# Shaping a minibinder for a Jannaschia peptidoglycan binding domain-containing protein

The target is a peptidoglycan binding domain-containing protein from Jannaschia, possibly represented here by a single domain. Its site is built mostly from helices and their connecting loops.

Target sequence: MRRGLIALACVASPALAQDQVPPPDYFVTSAMETSTAQILAVNCATISINPGAMSRASEIVLDQLEQDGFTPENLVTRMADPSDAIGALQDAFLSKHGLADGATEDLVCAAAAREIEEGTGIGALLLEVGE

The starting minibinder has 89 residues: QFWLFKLLKKKYKEKVNDDDDDDDDDEEFLRALLLVYSLLPPFVYADDDDDDEEKKEEVEKIVKKYLKNLPDDKIELAIDIIEDALFNQ

A model of the two together, with the target as the first chain:
Amino acid sequence: MRRGLIALACVASPALAQDQVPPPDYFVTSAMETSTAQILAVNCATISINPGAMSRASEIVLDQLEQDGFTPENLVTRMADPSDAIGALQDAFLSKHGLADGATEDLVCAAAAREIEEGTGIGALLLEVGE
Amino acid sequence: QFWLFKLLKKKYKEKVNDDDDDDDDDEEFLRALLLVYSLLPPFVYADDDDDDEEKKEEVEKIVKKYLKNLPDDKIELAIDIIEDALFNQ
Repeated sequence: MRRGLIALACVASPALAQDQVPPPDYFVTSAMETSTAQILAVNCATISINPGAMSRASEIVLDQLEQDGFTPENLVTRMADPSDAIGALQDAFLSKHGLADGATEDLVCAAAAREIEEGTGIGALLLEVGE
Repeated sequence: QFWLFKLLKKKYKEKVNDDDDDDDDDEEFLRALLLVYSLLPPFVYADDDDDDEEKKEEVEKIVKKYLKNLPDDKIELAIDIIEDALFNQ
């Protein structure tokens, strides 16, 4: 008698399985910030990654993902594709600094320095090194 | 365009040789790469003294942890792509 009702509740789980969760804003923001900081540091000799800041920012995101029910086992299947959202944030960053493919090192360094000065999420991941 | 996703897709195409590009499998796999790559900074930047081999070993552990439900050949492919993206930009 009640087994059919329990089975219908379990079938509701497959309806949820169509059912990726939107990528959380904090994950999208962190993925953009960490990847952009890495690209800036690679392309500008006077900028380096702050390894403690990078590690702490990513650990906060991992902690929050876990609190929101993302596990190693379900991350890939449960989170909806974040690539468009991350790309939109990165495009805004490129537009802010006038960057394009083949941007000069001077422009890349100026963008990084500006992010540091403004104290943005990207800037918090970076250090100016001498020279 | 999103630099990292474009990079990962480029690296993927270089290794797959284009003989079986089923859209659904490719899209799901590339999304998995993006997600795992986005989680790697703590493991890549944890210690300044590590050489690239120690960092690669840590990357392999994390990729295997998050993608353990894939066949072994897919896991090895993912490791190859992610290491290329991290260390050979």

All structures and outcomes here are computed, and none is confirmed by experiment.

Initially, the binder's helix 2 lies across target F27, L75, V76 and P82, its N-terminal loop meets target Q90, and its helix 3 rests against target P72. Each step makes one or more mutations in the template, meaning the best design so far.

## Helix 2 and its neighbours

The R31F substitution reduces predicted affinity for the target. In the template, R31 of helix 2 lies against target D81, whereas the variant cannot be placed reliably. A positive side chain plausibly suits this acidic neighbour better than an aromatic ring does, and R31 stays.

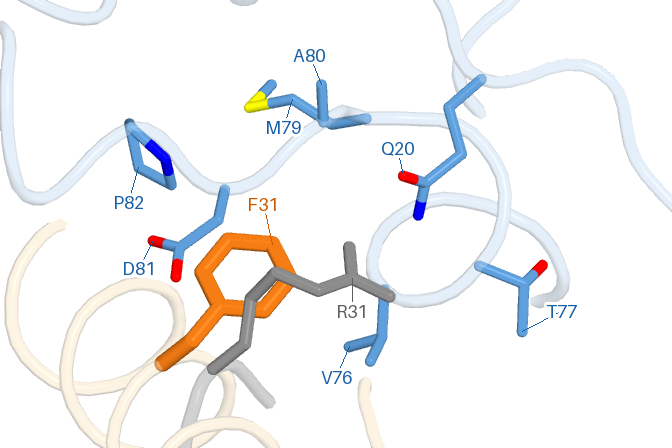
R31F near target Q20, V76, M79 and D81, with the old side chain gray, the new one orange and target residues blue. Throughout, dashed lines are the polar contacts of just the one model drawn; the text follows the consensus of the predictions, so the two can differ.

Next to the template, the Y45F variant is predicted to bind worse. Binder Y45, in the loop after helix 2, contacts target I49, P51 and M54; with phenylalanine, the binding mode becomes uncertain. Only a hydroxyl is removed, which suggests that a polar tip is useful here despite the nonpolar neighbours. The mutation is dropped.

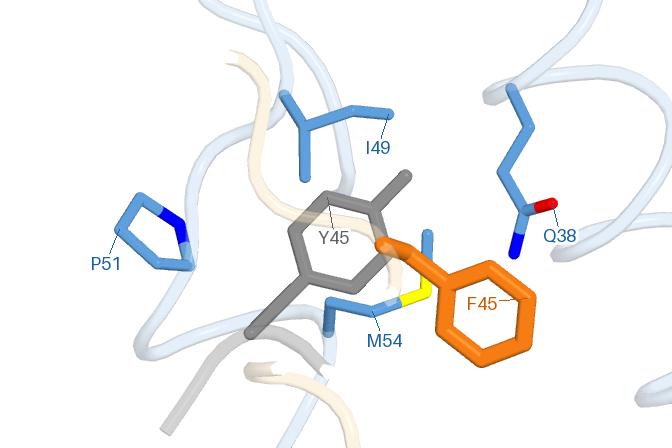
Y45F, with the variant laid onto the earlier design's pose, beside target Q38, I49, P51 and M54.

Where L39I+Y66D is made, the binder's computed affinity slips. Binder L39 contacts target L62 and L75, while Y66 of helix 3 covers target P72 and L75. The variant has no dependable placement. Either the altered branching or the new charge beside a hydrophobic surface could be responsible, and neither is kept.

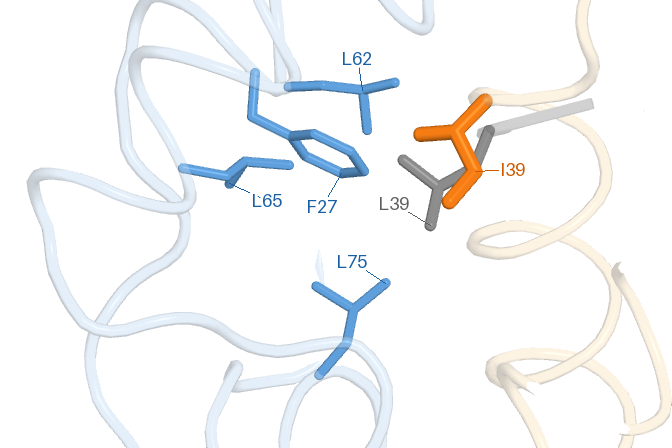
L39I among target F27, L62, L65 and L75.

Relative to the template, A32L makes the modelled interaction stronger. This helix 2 position touches target V76 before and after, and the larger leucine probably covers it more fully. Elsewhere, binder W3 gains target L40, F93 and L99, while binder L39, P41 and P42 give up some packing, so the benefit may not be purely local. A32L enters the template.

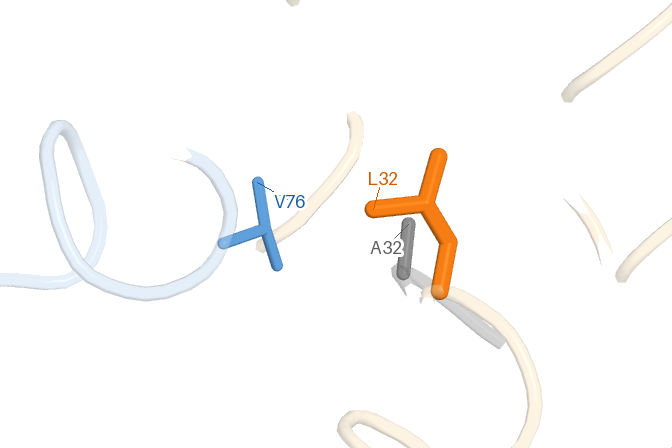
A32L beside target V76.

## The N-terminal segment and the middle of helix 2

Predicted binding after W3Y+L35I is greatly improved. In the N-terminal loop, W3 spreads over target residues including I39, L40, F93 and L99, and its backbone bonds to target Q90. Y3 instead lies along target Q90, D91 and L94, hydrogen-bonding to D91, while binder F2 takes up target I39, L94 and the backbone bond to Q90. In helix 2, I35 retains target M79 and P82 but loses F27 and V76. The smaller ring at position 3 may make room for F2, although the gain cannot be assigned to either mutation alone. Both are carried forward.

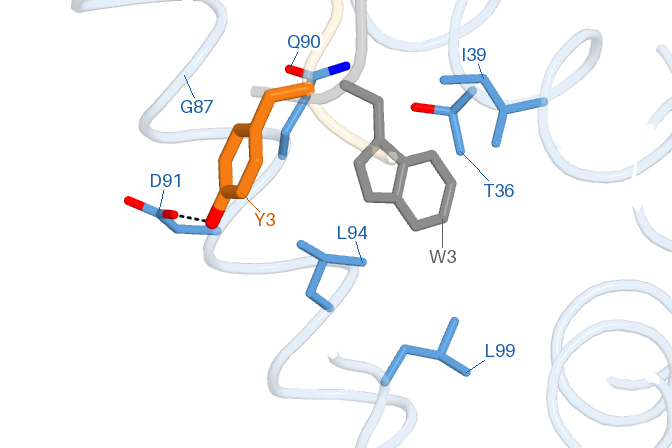
W3Y with target I39, Q90, D91, L94 and L99.

The L7R substitution is about neutral with respect to predicted affinity. L7 in the binder's helix 1 has no consistent target contact, and arginine only grazes target I39. The position seems too peripheral for its charge to matter much, and the template is unchanged.

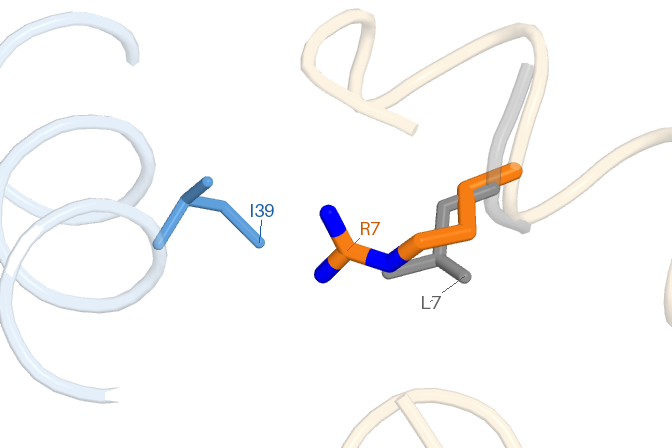
L7R near target I39.

Compared with the template, the I35Y+Q89I variant is expected to bind far worse. Binder I35 sits against target M79 and P82, whereas the binder's C-terminal Q89 merely brushes target Q38, I39 and V42. No reliable complex emerges for the variant. Crowding by the tyrosine is a reasonable guess, but this step cannot separate the mutations, and both are discarded.

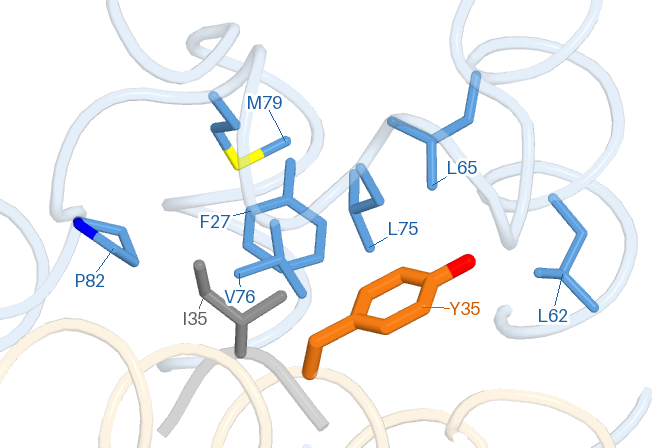
I35Y among target F27, L75, V76, M79 and P82.

With F2K, the binder's predicted affinity falls sharply. F2 in the N-terminal loop nestles among target I39, L94, L99, A100 and A103, with a backbone hydrogen bond to target Q90. Lysine keeps only a faint contact with that glutamine, and the bond from binder Y37 to target Q38 also disappears. A charged chain appears unable to replace the ring in this hydrophobic pocket, so F2 stays.

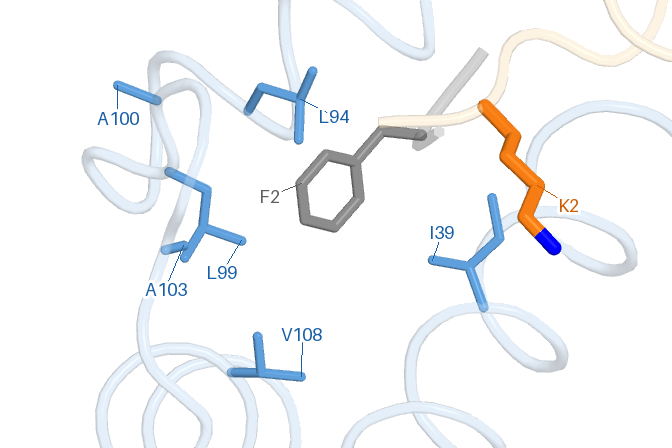
F2K with target I39, L94, L99, A100, A103 and V108.

Against the template, Y3W+E83M makes the computed interaction weaker. Tryptophan reaches target I39 and L94 and bonds to target Q90 through its backbone, but the hydrogen bond to target D91 is gone. Position 83, in the binder's helix 4, has no persistent target contact in either form. The loss of tyrosine is thus the likelier cause, though an indirect effect of methionine remains possible. Neither is adopted.

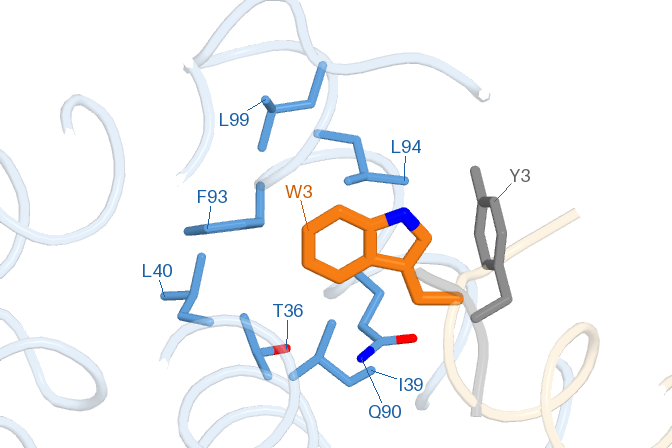
Y3W beside target I39, L40, Q90, F93 and L94.

## The loops and the central hydrophobic patch

Binding after Y45L+L67F is predicted to be reduced. In the current template, binder Y45 rests on target Q38 and M54, while leucine only skims these and target I49. Binder position 67, in the loop after helix 3, contacts target V76 with either side chain. The result fits a preference for a polar group at 45, although the added bulk at 67 could also contribute. The template stands.

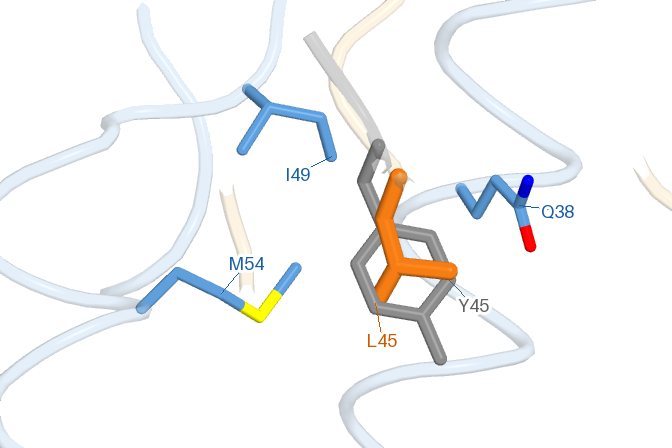
Y45L near target Q38, I49 and M54.

The Y3H+Y66F substitutions lower modelled affinity. Histidine contacts target G87 in place of Q90, D91 and L94, while binder F66 preserves the packing on target P72 and L75. The shorter histidine may be unable to reproduce tyrosine's hydrogen bond to target D91, but a cost from Y66F is not excluded. Both are left behind.

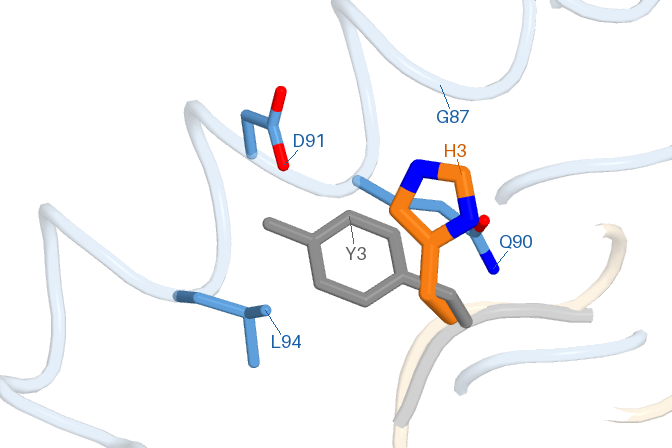
Y3H with target G87, Q90, D91 and L94.

Next to the template, the variant with I35Y alone is predicted to bind far worse. Isoleucine's packing on target M79 and P82 again gives way to an uncertain placement, so the tyrosine is enough to cause a large loss without Q89I. This patch accommodates leucine or isoleucine but apparently not a bulky ring with a polar tip. I35 remains.

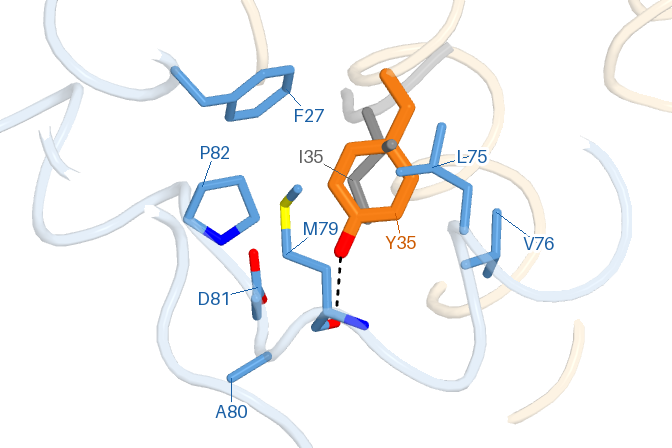
I35Y beside target F27, V76, M79, D81 and P82.

Where F2E+Y66F is made, expected affinity drops steeply. Glutamate leaves the hydrophobic pocket for target S83, close to the like charge of target D84, and binder Y3 loses its hold on target Q90 and D91. Binder F66 still covers target P72 and L75. Together with F2K, this suggests that position 2 tolerates neither sign of charge. The pair is rejected.

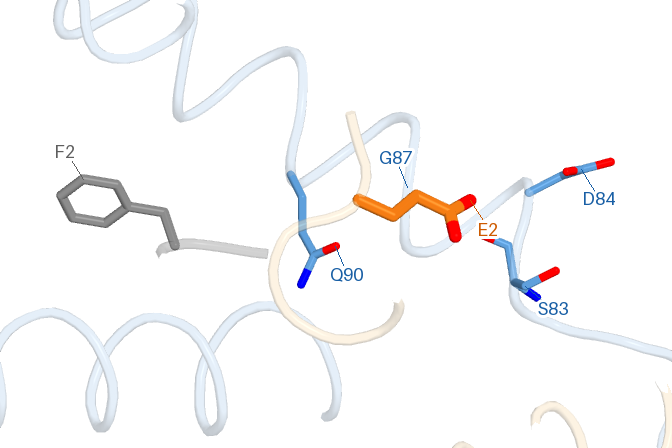
F2E, with the old binder laid onto the new pose, near target S83, D84, G87 and Q90.

Relative to the template, L7R+Y45Q makes the predicted interaction stronger. Binder position 7 stays essentially clear of the target, while position 45 trades target Q38 for I49 and keeps M54. Farther away, binder Q1 gains hydrogen bonds to target D101 and G102, and binder F5 gains target I86. Binder F2 loses its backbone bond, and binder L34 loosens from target P82 and S83.

Because L7R alone is about neutral on this same template, Y45Q probably drives the gain, perhaps by pairing a polar tip with a more flexible chain. Both mutations join the template.

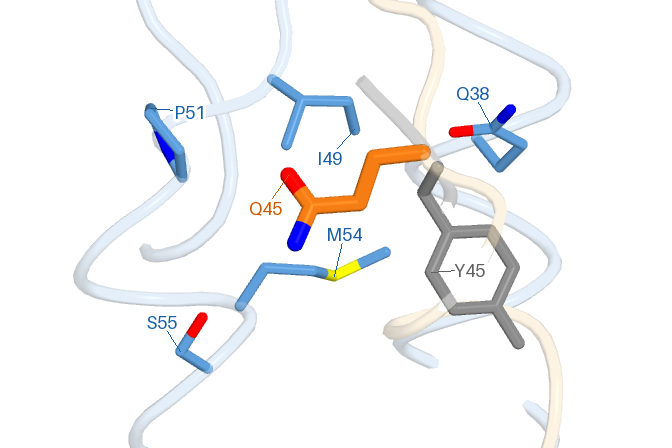
Y45Q among target Q38, I49, P51, M54 and S55.

## Around the rim of the interface

Computed binding after F5E+A85V is reduced. F5 in helix 1 contacts target S83 and I86, and glutamate retains only S83. In helix 4, V85 makes a glancing contact with target Q38 where alanine has no steady partner. Binder Q1 also loses its bonds to target D101 and G102. Uncovering the hydrophobic target I86 is a plausible cost, though neither mutation is isolated, and neither is kept.

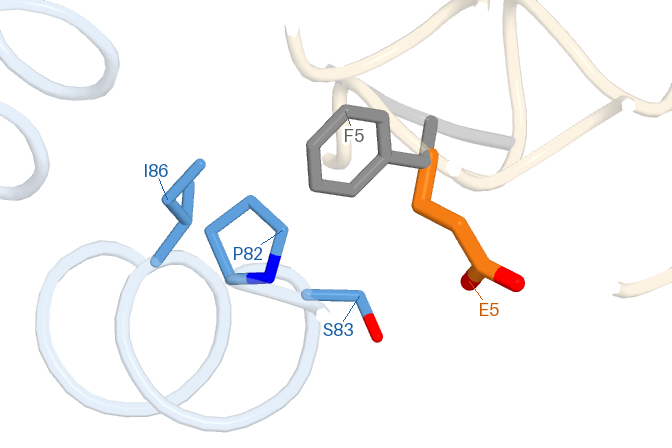
F5E beside target P82, S83 and I86.

The Y3W+Q45R substitutions greatly reduce predicted affinity. Tryptophan keeps target Q90 but loses L94 and the hydrogen bond to D91. Arginine leaves target I49 and M54, bonding instead to target T34 and, through its backbone, to Q38. New hydrogen bonds need not repay the contacts they replace. The loss exceeds that of Y3W+E83M, which may implicate arginine, but the templates differ. Binder Y3 and Q45 stay.

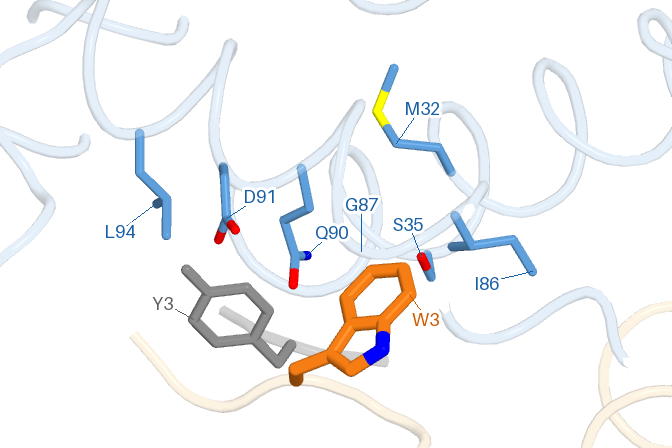
Y3W with target S35, I86, G87, Q90, D91 and L94.

The V44A+Q45E variant is modelled to bind about as well as the template. In this binder loop, A44 loses valine's backbone hydrogen bond to target Q38, and E45 exchanges target I49 and M54 for a light touch on V42. Binder F2 gains target T36 and L40, which might compensate, but the contacts do not clearly explain the tie. The template is retained.

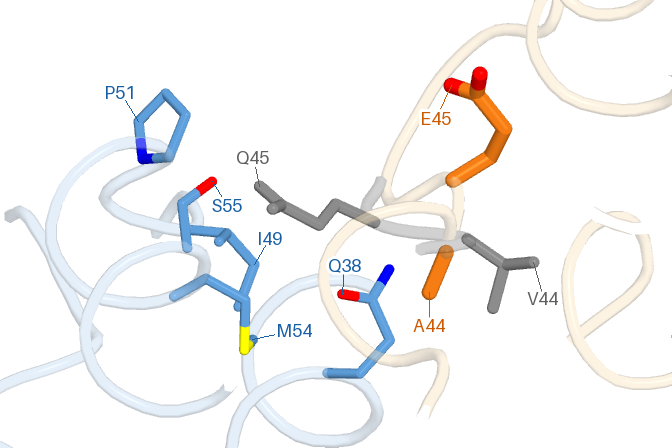
V44A+Q45E near target Q38, I49, P51, M54 and S55.

Where Q1S is made, predicted affinity is essentially preserved. The binder's N-terminal glutamine hydrogen-bonds to target D101 and the backbone of G102. Serine still bonds to D101, and binder F2 adds backbone bonds to target Q90 and D101 while losing A103 and V108. Either polar residue seems adequate, and Q1 stays.

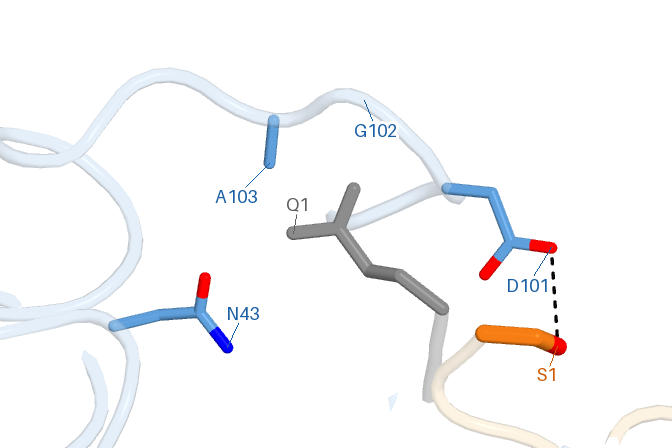
Q1S beside target N43, D101, G102 and A103.

Relative to the template, L34I makes the modelled interaction weaker. L34 in helix 2 only brushes target D81, P82 and S83, whereas isoleucine settles onto P82. However, binder Q1 loses its bonds to target D101 and G102, and binder K6 loses its salt bridge to D101. The closer local fit may shift the binder at the expense of distant contacts, and L34 is kept.

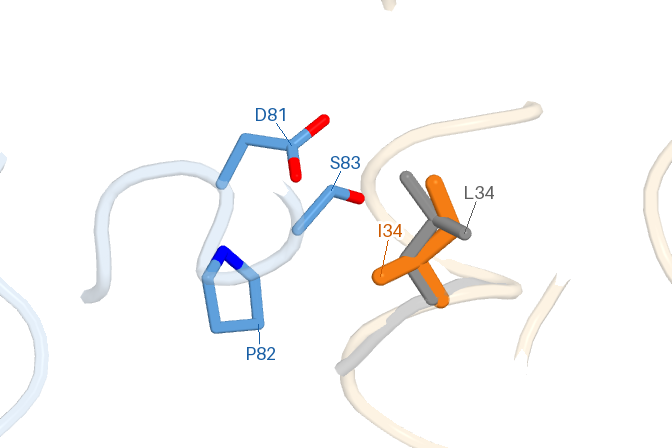
L34I with target D81, P82 and S83.

## The interface as a whole

The best design carries W3Y+L7R+A32L+L35I+Y45Q. It is predicted to bind far better than the starting design, with a confidently modelled interface.

Final sequence: QFYLFKRLKKKYKEKVNDDDDDDDDDEEFLRLLLIVYSLLPPFVQADDDDDDEEKKEEVEKIVKKYLKNLPDDKIELAIDIIEDALFNQ

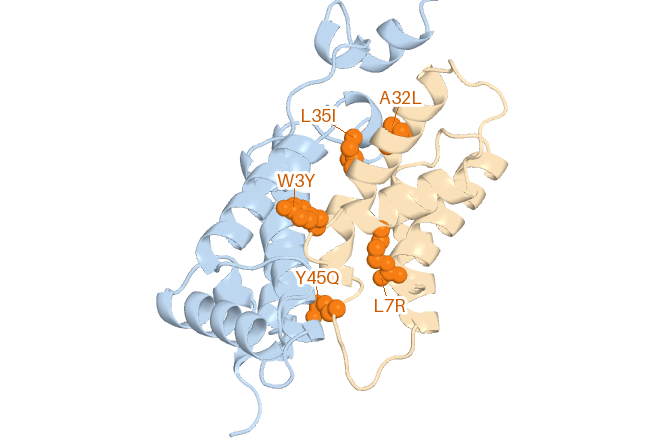
The final complex, with the target pale blue, the binder pale orange and side chains that differ from the start as orange spheres.

The predictions favor an aromatic anchor at the binder's N-terminus: phenylalanine at 2 in the pocket around target I39, L94 and L99, and tyrosine at 3 bonding to target D91. Binder F5 covers target I86, while a polar residue at 1 and lysine at 6 engage target D101.

Along helix 2, they favor arginine at 31 beside target D81, and aliphatic side chains at 32, 35 and 39 over the patch formed by target F27, L62, L75, V76, M79 and P82. Binder Y66 adds a ring against target P72 and L75. At binder position 45, near target I49 and M54, glutamine is favored and glutamate is tolerated alongside V44A. Position 7 accepts leucine or arginine.

The clearest things to avoid in the binder, by these predictions, are charge at 2 and tyrosine at 35, followed by phenylalanine at 31 or 45 and isoleucine at 34. Tryptophan or histidine at 3, glutamate at 5, and leucine or arginine at 45 also look unfavorable, though that evidence comes only from paired mutations.